Biochemist: The target is the TusA-related sulfurtransferase from Clostridium gasigenes, and the binder is an antibody Fv, a VH paired with a VL. Residues are numbered sequentially along each chain.

Target sequence: MILIDGRGLSCPQPVVLTKKGLVEDKKGIDILVDCNTAKQNIIRYCEGVGYKVTIESKDEDILLKIRK

Starting VH and VL: VH: QVQLVESGGGVVQPGRSLRLSCAASGFTFDIYEDHWVRQAPGKGLEWVAVIIEYEDIKYYADSVKGRFTISRDNSKNTLYLQMNSLRAEDTAVYYCARGEFPLNPEEPWKGIWGQGTMVTVSS VL: DIQMTQSPSTLSASVGDRVTITCRASQSIRLRLAWYQQKPGKAPKLLIYKASKLLSGVPLRFSGSGSGTEFTLTISSLQPDDFATYYCQQVDSDYTFGQGTKVEIK

A model of the two together, with the target as the first chain:
């Protein structure tokens, strides 16, 4: 699985990284975020296109595991 | 390498309009966002606007909201700032800047700036 | 709006000095902070992103630290090329810059 680091970006950008990462690996990706808005945007996008999202807390960060 | 060149600055009267251009040359596969940042003579940096390339998401500083419009023409690889209802306090050097964000977390981000174009708003 | 407060506004230092510049955000921005260097008549140059990550080609004497609301830029041994104005920028929302810190030769 590709691990993408979406931390430190403005909140709209991590969903863009997610979209591009899923083009590169259609089976799924992992992405780290540090913004609740980014988390919610990624979940909404991924579930809308047929992926399931598992969430893990990583200290103050959030790991999203995205799988078909 | 992406390079940015601004144009369209000049001297205008208050209440008039100007359109700034930022021509990008080069190519990136990376995700990016484009900004306008201004600096009044002898003053600090002030962020003006951003456009997020993939979805055309736009944000503006409160000081310019409703008067300025950021846009991009991808066929010309050019960023624009449409500035309406100009005021004396809009007098500044205007920079375009691009943040590039690689998918590969081992690669560093890039911050690319143009050299700026001067806008003077005076009677 | 997230307010960014830099200190000091001006700093006099000699070549070889350790220099520390502080930036404080009015609310937590986690790691969404960048540092820039600007010389007179030139465009700003990005030095550090994600609070602590150096861009390629930035000398190792530069370092950034902090998270949340308190951030520092450190120059471990000031060089002649480092006399400039430094800005922090939050990239959480509004992309607000600090007021700047001018580093002058003593």
């Amino acid at each position: 699985m590709i691990l993408i680091d979406g931390r430190g970006l403005s909140c709209p950008q991590p969903v863009v990284l997610t979209k591009k990462g899923l083009v590169e690996d259609k089976k799924g990706i992992d992405i780290l975020v540090d913004c609740n808005t980014a988390k919610q945007n990624i979940i909404r996008y991924c579930e809308g296109v047929g992926y399931k999202v598992t969430i893990e807390s990583k200290d103050e960060d959030i790991l999203l595991k995205i799988r078909k | 390498q992406v390079q940015l060149v601004e144009s369209g600055g000049g001297v205008v009267q208050p209440g008039r309009s100007l359109r700034l251009s930022c021509a990008a040359s080069g190519f990136t596969f990376d995700i990016y966002e484009d900004h306008w940042v201004r600096q009044a003579p002898g003053k600090g940096l002030e962020w003006v606007a951003v456009i997020i390339e993939y979805e055309d998401i736009k944000y503006y500083a409160d000081s310019v909201k409703g008067r300025f419009t950021i846009s991009r023409d991808n066929s010309k690889n050019t960023l624009y700032l449409q500035m309406n209802s100009l005021r004396a306090e809009d007098t500044a050097v205007y920079y375009c800047a691009r943040g590039e964000f690689p998918l590969n977390p081992e690669e560093p981000w890039k911050g690319i700036w143009g050299q700026g174009t001067m806008v003077t708003v005076s009677s | 709006d997230i307010q960014m407060t830099q200190s000091p506004s001006t700093l006099s230092a000699s070549v070889g000095d350790r220099v520390t510049i502080t930036c404080r955000a009015s609310q937590s921005i986690r790691l969404r902070l960048a540092w820039y260097q600007q010389k007179p008549g030139k465009a700003p140059k990005l030095l550090i992103y994600k609070a602590s990550k150096l861009l390629s080609g930035v000398p190792l004497r530069f370092s950034g630290s902090g998270s949340g609301t308190e951030f520092t830029l450190t120059i471990s041994s000031l060089q002649p090329d480092d006399f400039a104005t430094y800005y922090c920028q939050q990239v959480d929302s509004d992309y607000t810059f600090g007021q700047g810190t001018k580093v002058e030769i003593k």

Structures and binding effects alike are computed here, judged from modelled interfaces and not measured.

Biochemist: Take VH L103, in CDR-H3. What does L103->G do?

Structural biologist: The modelled interface deteriorates, so the starting design remains the baseline. There, VH L103 rests against target I4, L17 and K20. The model cannot settle where G103 goes, so its contacts can't be compared directly. Glycine has no side chain to fill that space, and the loss of hydrophobic contact is a likely reason.

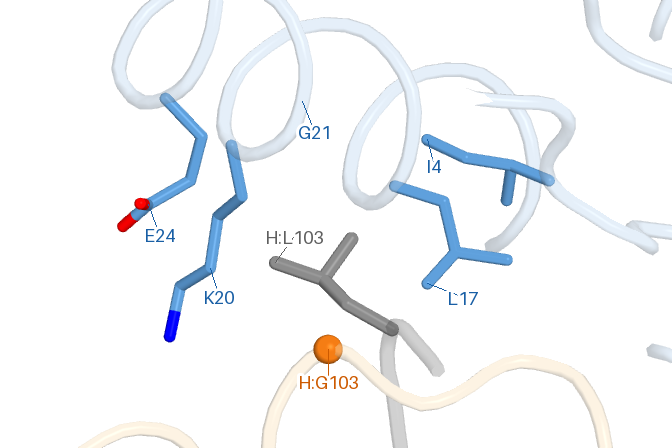
VH L103->G laid onto the earlier design's pose, with the old side chain in gray, the new residue in orange and target residues I4, L17, K20, G21 and E24 in blue. Dashes in these pictures mark polar contacts in a single prediction; the text counts only contacts that most of the models share.

Biochemist: And L103->P at the same place, which keeps a nonpolar side chain?

Structural biologist: This variant deteriorates too, and the baseline stays put. The leucine's contacts with target I4, L17 and K20 are again the ones at stake, and P103 has no reliable modelled position either. Proline is nonpolar but smaller than leucine and more rigid, so being nonpolar is apparently not enough here.

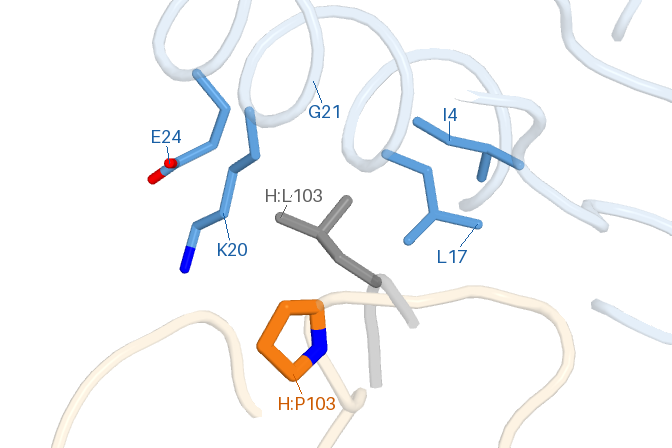
VH L103->P laid onto the earlier design's pose, with target residues I4, L17, K20, G21 and E24.

Biochemist: One residue along in CDR-H3 is VH N104. What if it becomes arginine, N104->R?

Structural biologist: The modelled interface improves, and R104 is carried into the new baseline. The contacts don't say why. Neither N104 nor R104 holds a steady contact with the target in these models, and neighbouring VH L103 even loses its contacts with target L17 and K20. The gain is predicted, but its cause stays open.

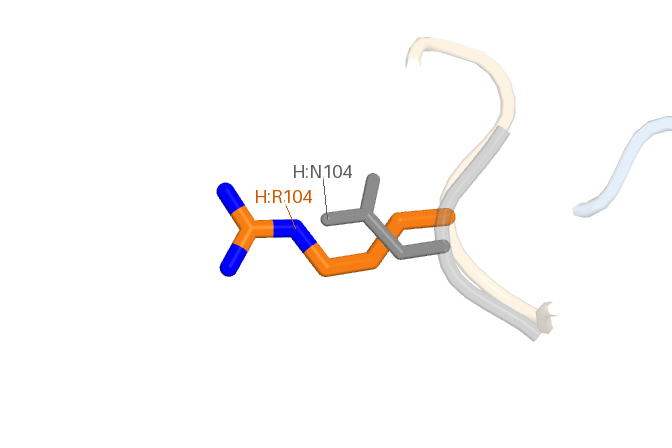
VH N104->R in CDR-H3, with no target residue close enough to be drawn.

Biochemist: Now CDR-H1. VH Y32->S removes a large aromatic side chain. How does the variant fare?

Structural biologist: It comes out about level with the baseline, so the substitution is not kept. Y32 only grazes target Q13, and S32 does the same. Nearby, VH L103 regains target L17 and K20 but gives up I4. With so little contact at position 32 to begin with, a small effect is unsurprising.

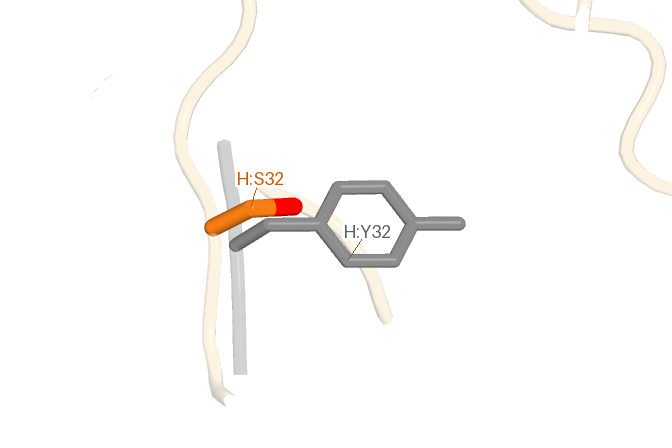
VH Y32->S in CDR-H1, with no target residue close enough to be drawn.

Biochemist: Back in CDR-H3, F101->M trades an aromatic ring for a flexible, still hydrophobic chain. What happens?

Structural biologist: The modelled interface deteriorates, and F101 stays. The direct contacts look alike, since both F101 and M101 lie against target L9 and Q13. Elsewhere, VH W109 loses target G8, while the VL K50 side chain gains a hydrogen bond to the backbone of target D5. The contact partners alone don't settle it, though the loss of the aromatic ring may matter.

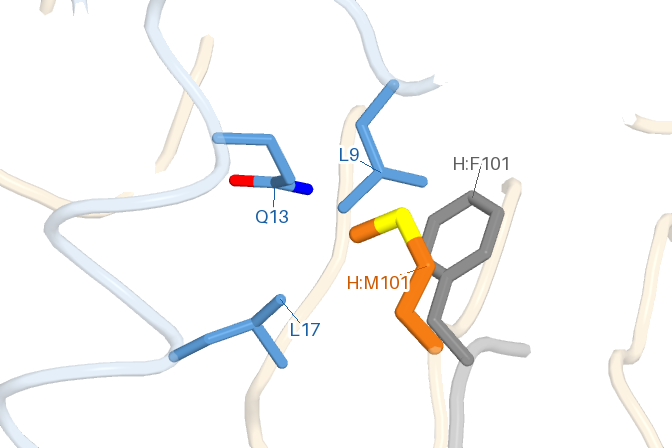
VH F101->M in CDR-H3, with target residues L9, Q13 and L17.

Biochemist: In CDR-H2, I52->Y goes the other way, from aliphatic to aromatic. Does the interface change?

Structural biologist: It improves, and Y52 joins R104 in the baseline. I52 touches only target P12, whereas Y52 covers S10, P12 and Q13. There are costs: VH E33 loses its hydrogen bond to target Q13, VH F101 loses contact with Q13, and VH Y59 leaves P12, although VH I57 now reaches P12. The larger aromatic surface of tyrosine probably outweighs those losses.

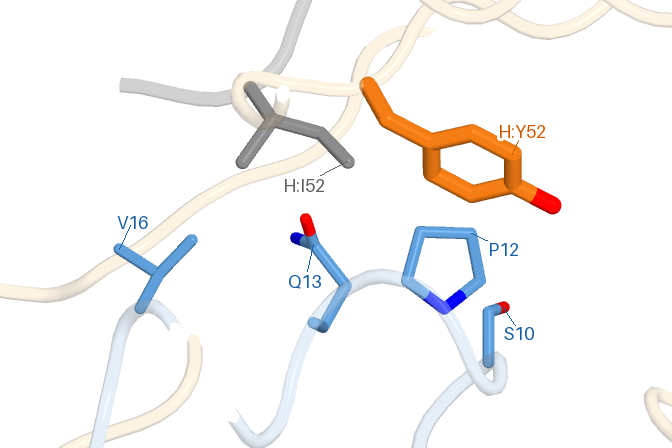
VH I52->Y in CDR-H2, with target residues S10, P12, Q13 and V16.

Biochemist: If a ring suits that position, would a smaller, more polar one serve? The variant is VH Y52->H.

Structural biologist: The modelled interface deteriorates, so Y52 remains. H52 keeps target P12 but loses S10 and Q13. VH E33 recovers its hydrogen bond to Q13, which evidently doesn't make up the difference. Histidine's smaller side chain covers less of this patch, the likeliest reason for the setback.

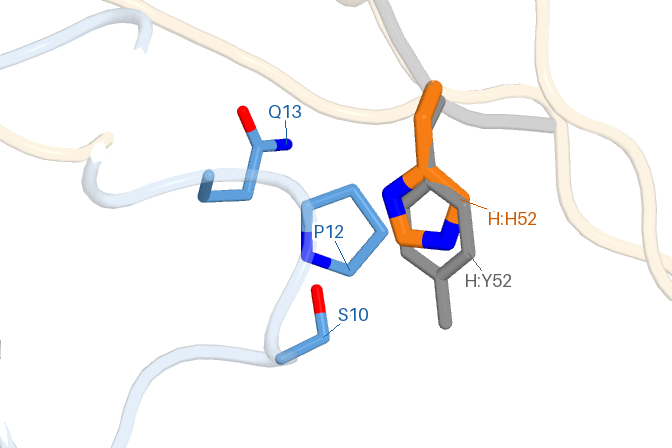
VH Y52->H in CDR-H2, with target residues S10, P12 and Q13.

Biochemist: Let's move to the light chain. VL R32, in CDR-L1, becomes serine: R32->S.

Structural biologist: This one deteriorates, and the arginine is retained. In the baseline, VL R32 lies against target G8, hydrogen-bonds through its side chain to the backbone of L9 and forms a salt bridge with D34. S32 merely brushes G8. A new hydrogen bond from the backbone of VH D30 to target K20 does not rescue the variant. Serine is short and uncharged, so it cannot replace the salt bridge, which plausibly accounts for the drop.

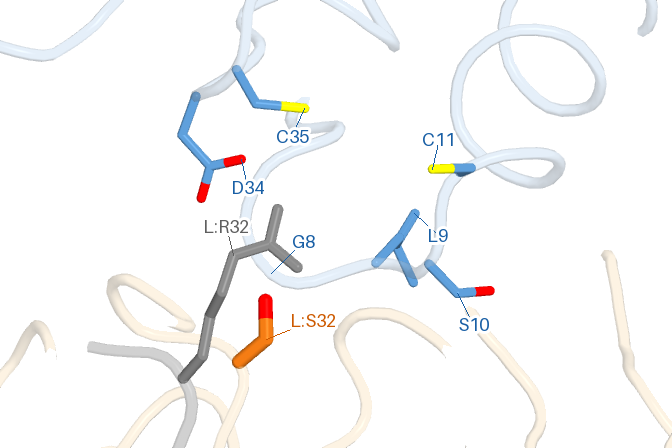
VL R32->S in CDR-L1, with target residues G8, L9, S10, C11, D34 and C35.

Biochemist: What if that VL R32->S is combined with VH Y32->S, the CDR-H1 substitution?

Structural biologist: The modelled interface deteriorates badly, and neither substitution is kept. In the current baseline, the backbone of VH Y32 hydrogen-bonds to target Q13, while VL R32 holds G8, L9 and D34 as before. Neither serine has a dependable position in the variant's model. Losing the arginine's charge probably contributes, since VL R32->S is unfavourable alone. VH Y32->S was neutral alone, but on an earlier baseline, so the extra damage can't be assigned to either change.

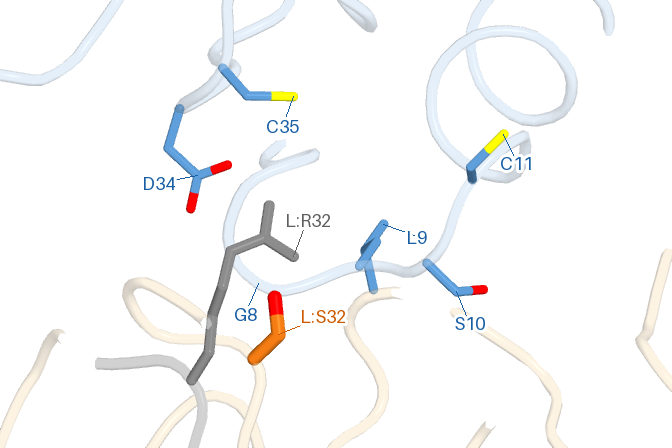
VL R32->S in the variant that also carries VH Y32->S, with target residues G8, L9, S10, C11, D34 and C35.

Biochemist: Return to VH L103 in CDR-H3. L103->I keeps the size and greasiness but moves the branch. Is that tolerated?

Structural biologist: Yes, the modelled interface is essentially unchanged, and the baseline keeps its leucine. L103 now contacts target I4, K20, G21 and E24; I103 contacts I4, L17 and K20. The partners shift, but a similar-sized hydrophobic side chain still fills the site, which fits the neutral result.

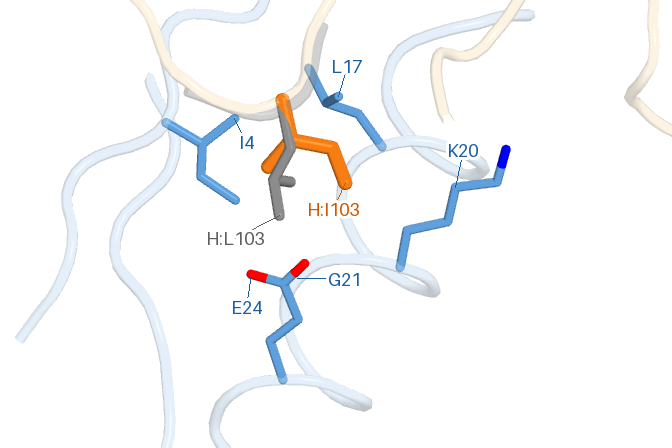
VH L103->I in CDR-H3, with target residues I4, L17, K20, G21 and E24.

Biochemist: Another conservative change, this time in CDR-H1: VH I31->V, slightly smaller but still branched and hydrophobic.

Structural biologist: The modelled interface improves, and V31 enters the baseline. Yet the contacts are the same on both sides of the change: I31 and V31 each lie against target Q13, V16, L17 and K20. Valine preserves the hydrophobic character, but nothing in the contact pattern explains why it should do better than isoleucine.

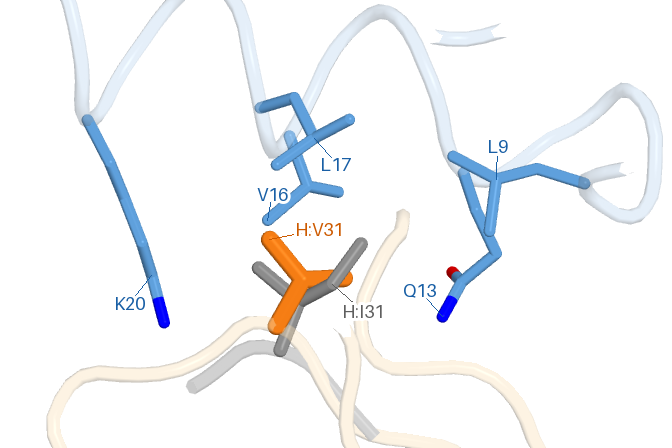
VH I31->V in CDR-H1, with target residues L9, Q13, V16, L17 and K20.

Biochemist: Next, a pair: VH P105->I in CDR-H3 together with VL V91->L in CDR-L3. What does the combination do?

Structural biologist: It improves the modelled interface, and both substitutions are carried forward. The visible change is at VH 105. P105 just grazes target L3, while I105 lies against L3 and D5 and forms a backbone-to-backbone hydrogen bond with L3. VL V91 lightly touches G8 and S10; L91 lightly touches only S10. VH L103 also loses I4. The new contacts at I105 suggest it contributes, but the two changes were never separated, so the credit remains shared.

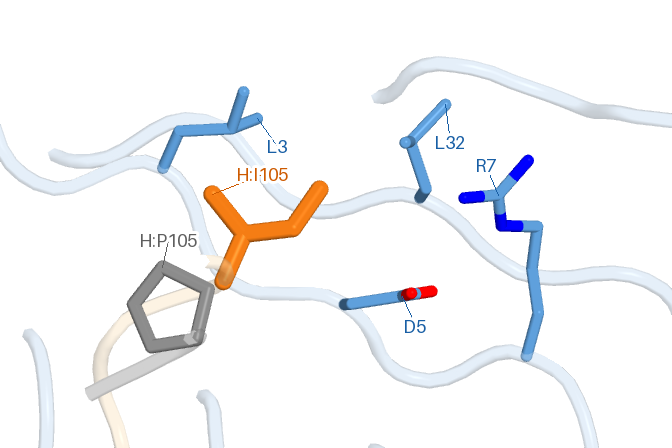
VH P105->I, from the variant that also carries VL V91->L, with target residues L3, D5, R7 and L32.

Biochemist: Then how does a large aromatic do at that CDR-H3 position, with VH I105->Y?

Structural biologist: The modelled interface deteriorates sharply, and I105 is kept. Y105 loses the backbone hydrogen bond with target L3 and only skims L3 and D5. Neighbours suffer as well: VH L103 loses G21, and VH R104 loses its contact with I2. Tyrosine is much bulkier than isoleucine, and that size may be poorly accommodated here.

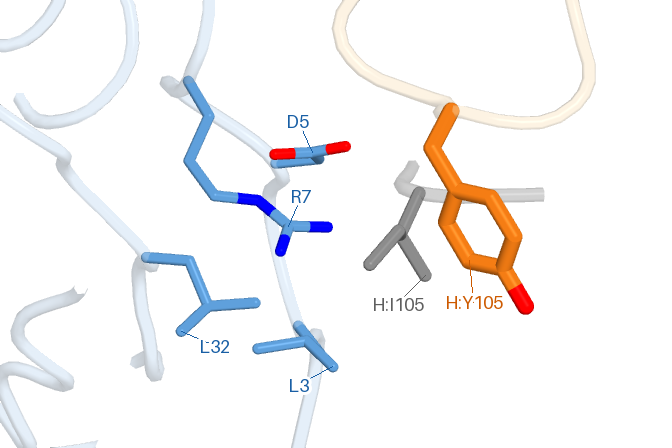
VH I105->Y in CDR-H3, with target residues L3, D5, R7 and L32.

Biochemist: In CDR-H1, VH F29->D replaces a hydrophobic ring with a negative charge. What is the result?

Structural biologist: The modelled interface deteriorates, so F29 remains. F29 makes only light contact with target K20 and E24, and D29 actually gains a hydrogen bond from its backbone to K20. The contacts therefore don't explain the loss. Giving up a large hydrophobic side chain for a charged one is a possible cause, no more than that.

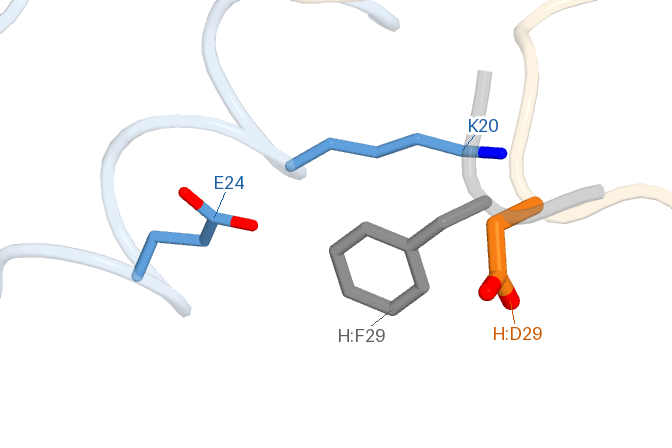
VH F29->D in CDR-H1, with target residues K20 and E24.

Biochemist: VH E33, also in CDR-H1, can be shortened without losing its charge. What about E33->D?

Structural biologist: That deteriorates too, and glutamate stays in the baseline. E33 lightly touches target S10 and Q13, whereas D33 forms a hydrogen bond to Q13. Against that gain, the VL K50 side chain loses its hydrogen bond to the backbone of target R7. The shorter side chain may disturb the surroundings, but the contacts give only a partial account.

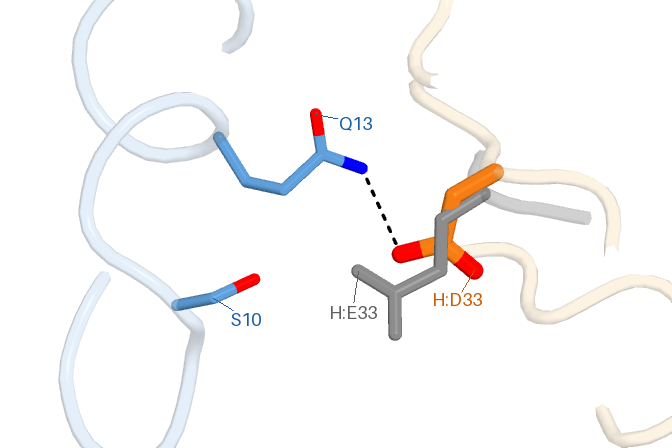
VH E33->D in CDR-H1, with target residues S10 and Q13.

Biochemist: One more pair, both in CDR-H3: VH F101->L with VH E106->S.

Structural biologist: The modelled interface deteriorates severely, and neither change is kept. L101 still lies against target L9 and even adds Q13, while position 106 has no steady target contact before or after. The losses fall in CDR-H1: the backbone hydrogen bonds from VH D30 to K20 and from VH Y32 to Q13 disappear, and VH V31 leaves Q13. Loss of the aromatic ring may contribute, as F101->M was also unfavourable, but E106->S was never examined alone.

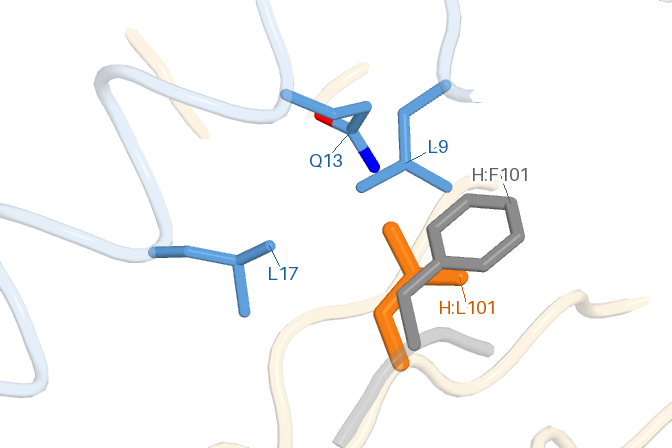
VH F101->L, from the variant that also carries VH E106->S, with target residues L9, Q13 and L17.

Biochemist: Which design does that leave as the overall best?

Structural biologist: The baseline carrying VH I31->V, I52->Y, N104->R and P105->I, plus VL V91->L. Its modelled interface is far better than the starting design's.

Final VH and VL: VH: QVQLVESGGGVVQPGRSLRLSCAASGFTFDVYEDHWVRQAPGKGLEWVAVIYEYEDIKYYADSVKGRFTISRDNSKNTLYLQMNSLRAEDTAVYYCARGEFPLRIEEPWKGIWGQGTMVTVSS VL: DIQMTQSPSTLSASVGDRVTITCRASQSIRLRLAWYQQKPGKAPKLLIYKASKLLSGVPLRFSGSGSGTEFTLTISSLQPDDFATYYCQQLDSDYTFGQGTKVEIK

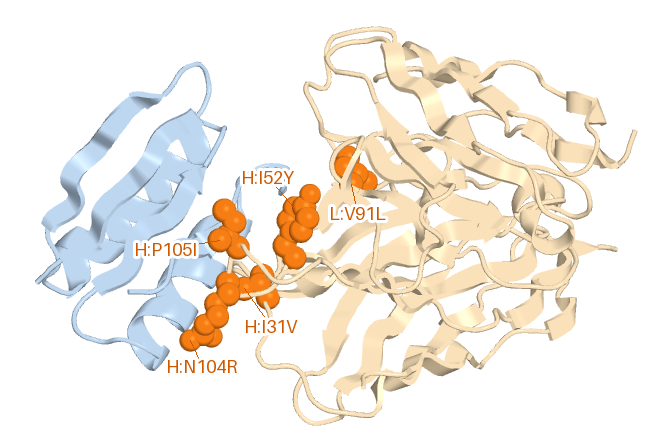
The whole final complex, with the target in pale blue, the binder in pale orange and the side chains that differ from the start as orange spheres.

Biochemist: So what does this target want from a binder?

Structural biologist: The predictions favour a hydrophobic core flanked by well-placed charges. Around target V16, L17 and K20, VH 31 suits a small branched aliphatic, and VH 103 wants leucine or isoleucine; glycine and proline are best avoided there. At target S10, P12 and Q13, VH 52 favours tyrosine over isoleucine or histidine. Phenylalanine looks preferable at VH 101, beside L9: methionine is worse, and leucine fares badly, though only in a pair.

Biochemist: And along the target's L3 and D5?

Structural biologist: Isoleucine at VH 105 looks favourable, with the caveat that it arrived alongside VL V91->L. Tyrosine there is strongly disfavoured.

Biochemist: Where do the charges belong?

Structural biologist: Opposite the target's acidic residues. VL R32 pairs with D34, and serine is a poor replacement. VL K50 pairs with D5 in the final model, though it was never varied. VH R104 forms a salt bridge with E24 there, which fits its benefit but wasn't visible when it was introduced.

Biochemist: Any cautions for CDR-H1?

Structural biologist: Keep F29 and E33, since aspartate is unfavourable at both, for reasons the contacts leave unclear. Y32 tolerated serine early on, but its backbone contacts Q13 in the final model, so that tolerance may not carry over. More broadly, a new hydrogen bond is no guarantee of a better predicted interface: several variants gain one and still deteriorate.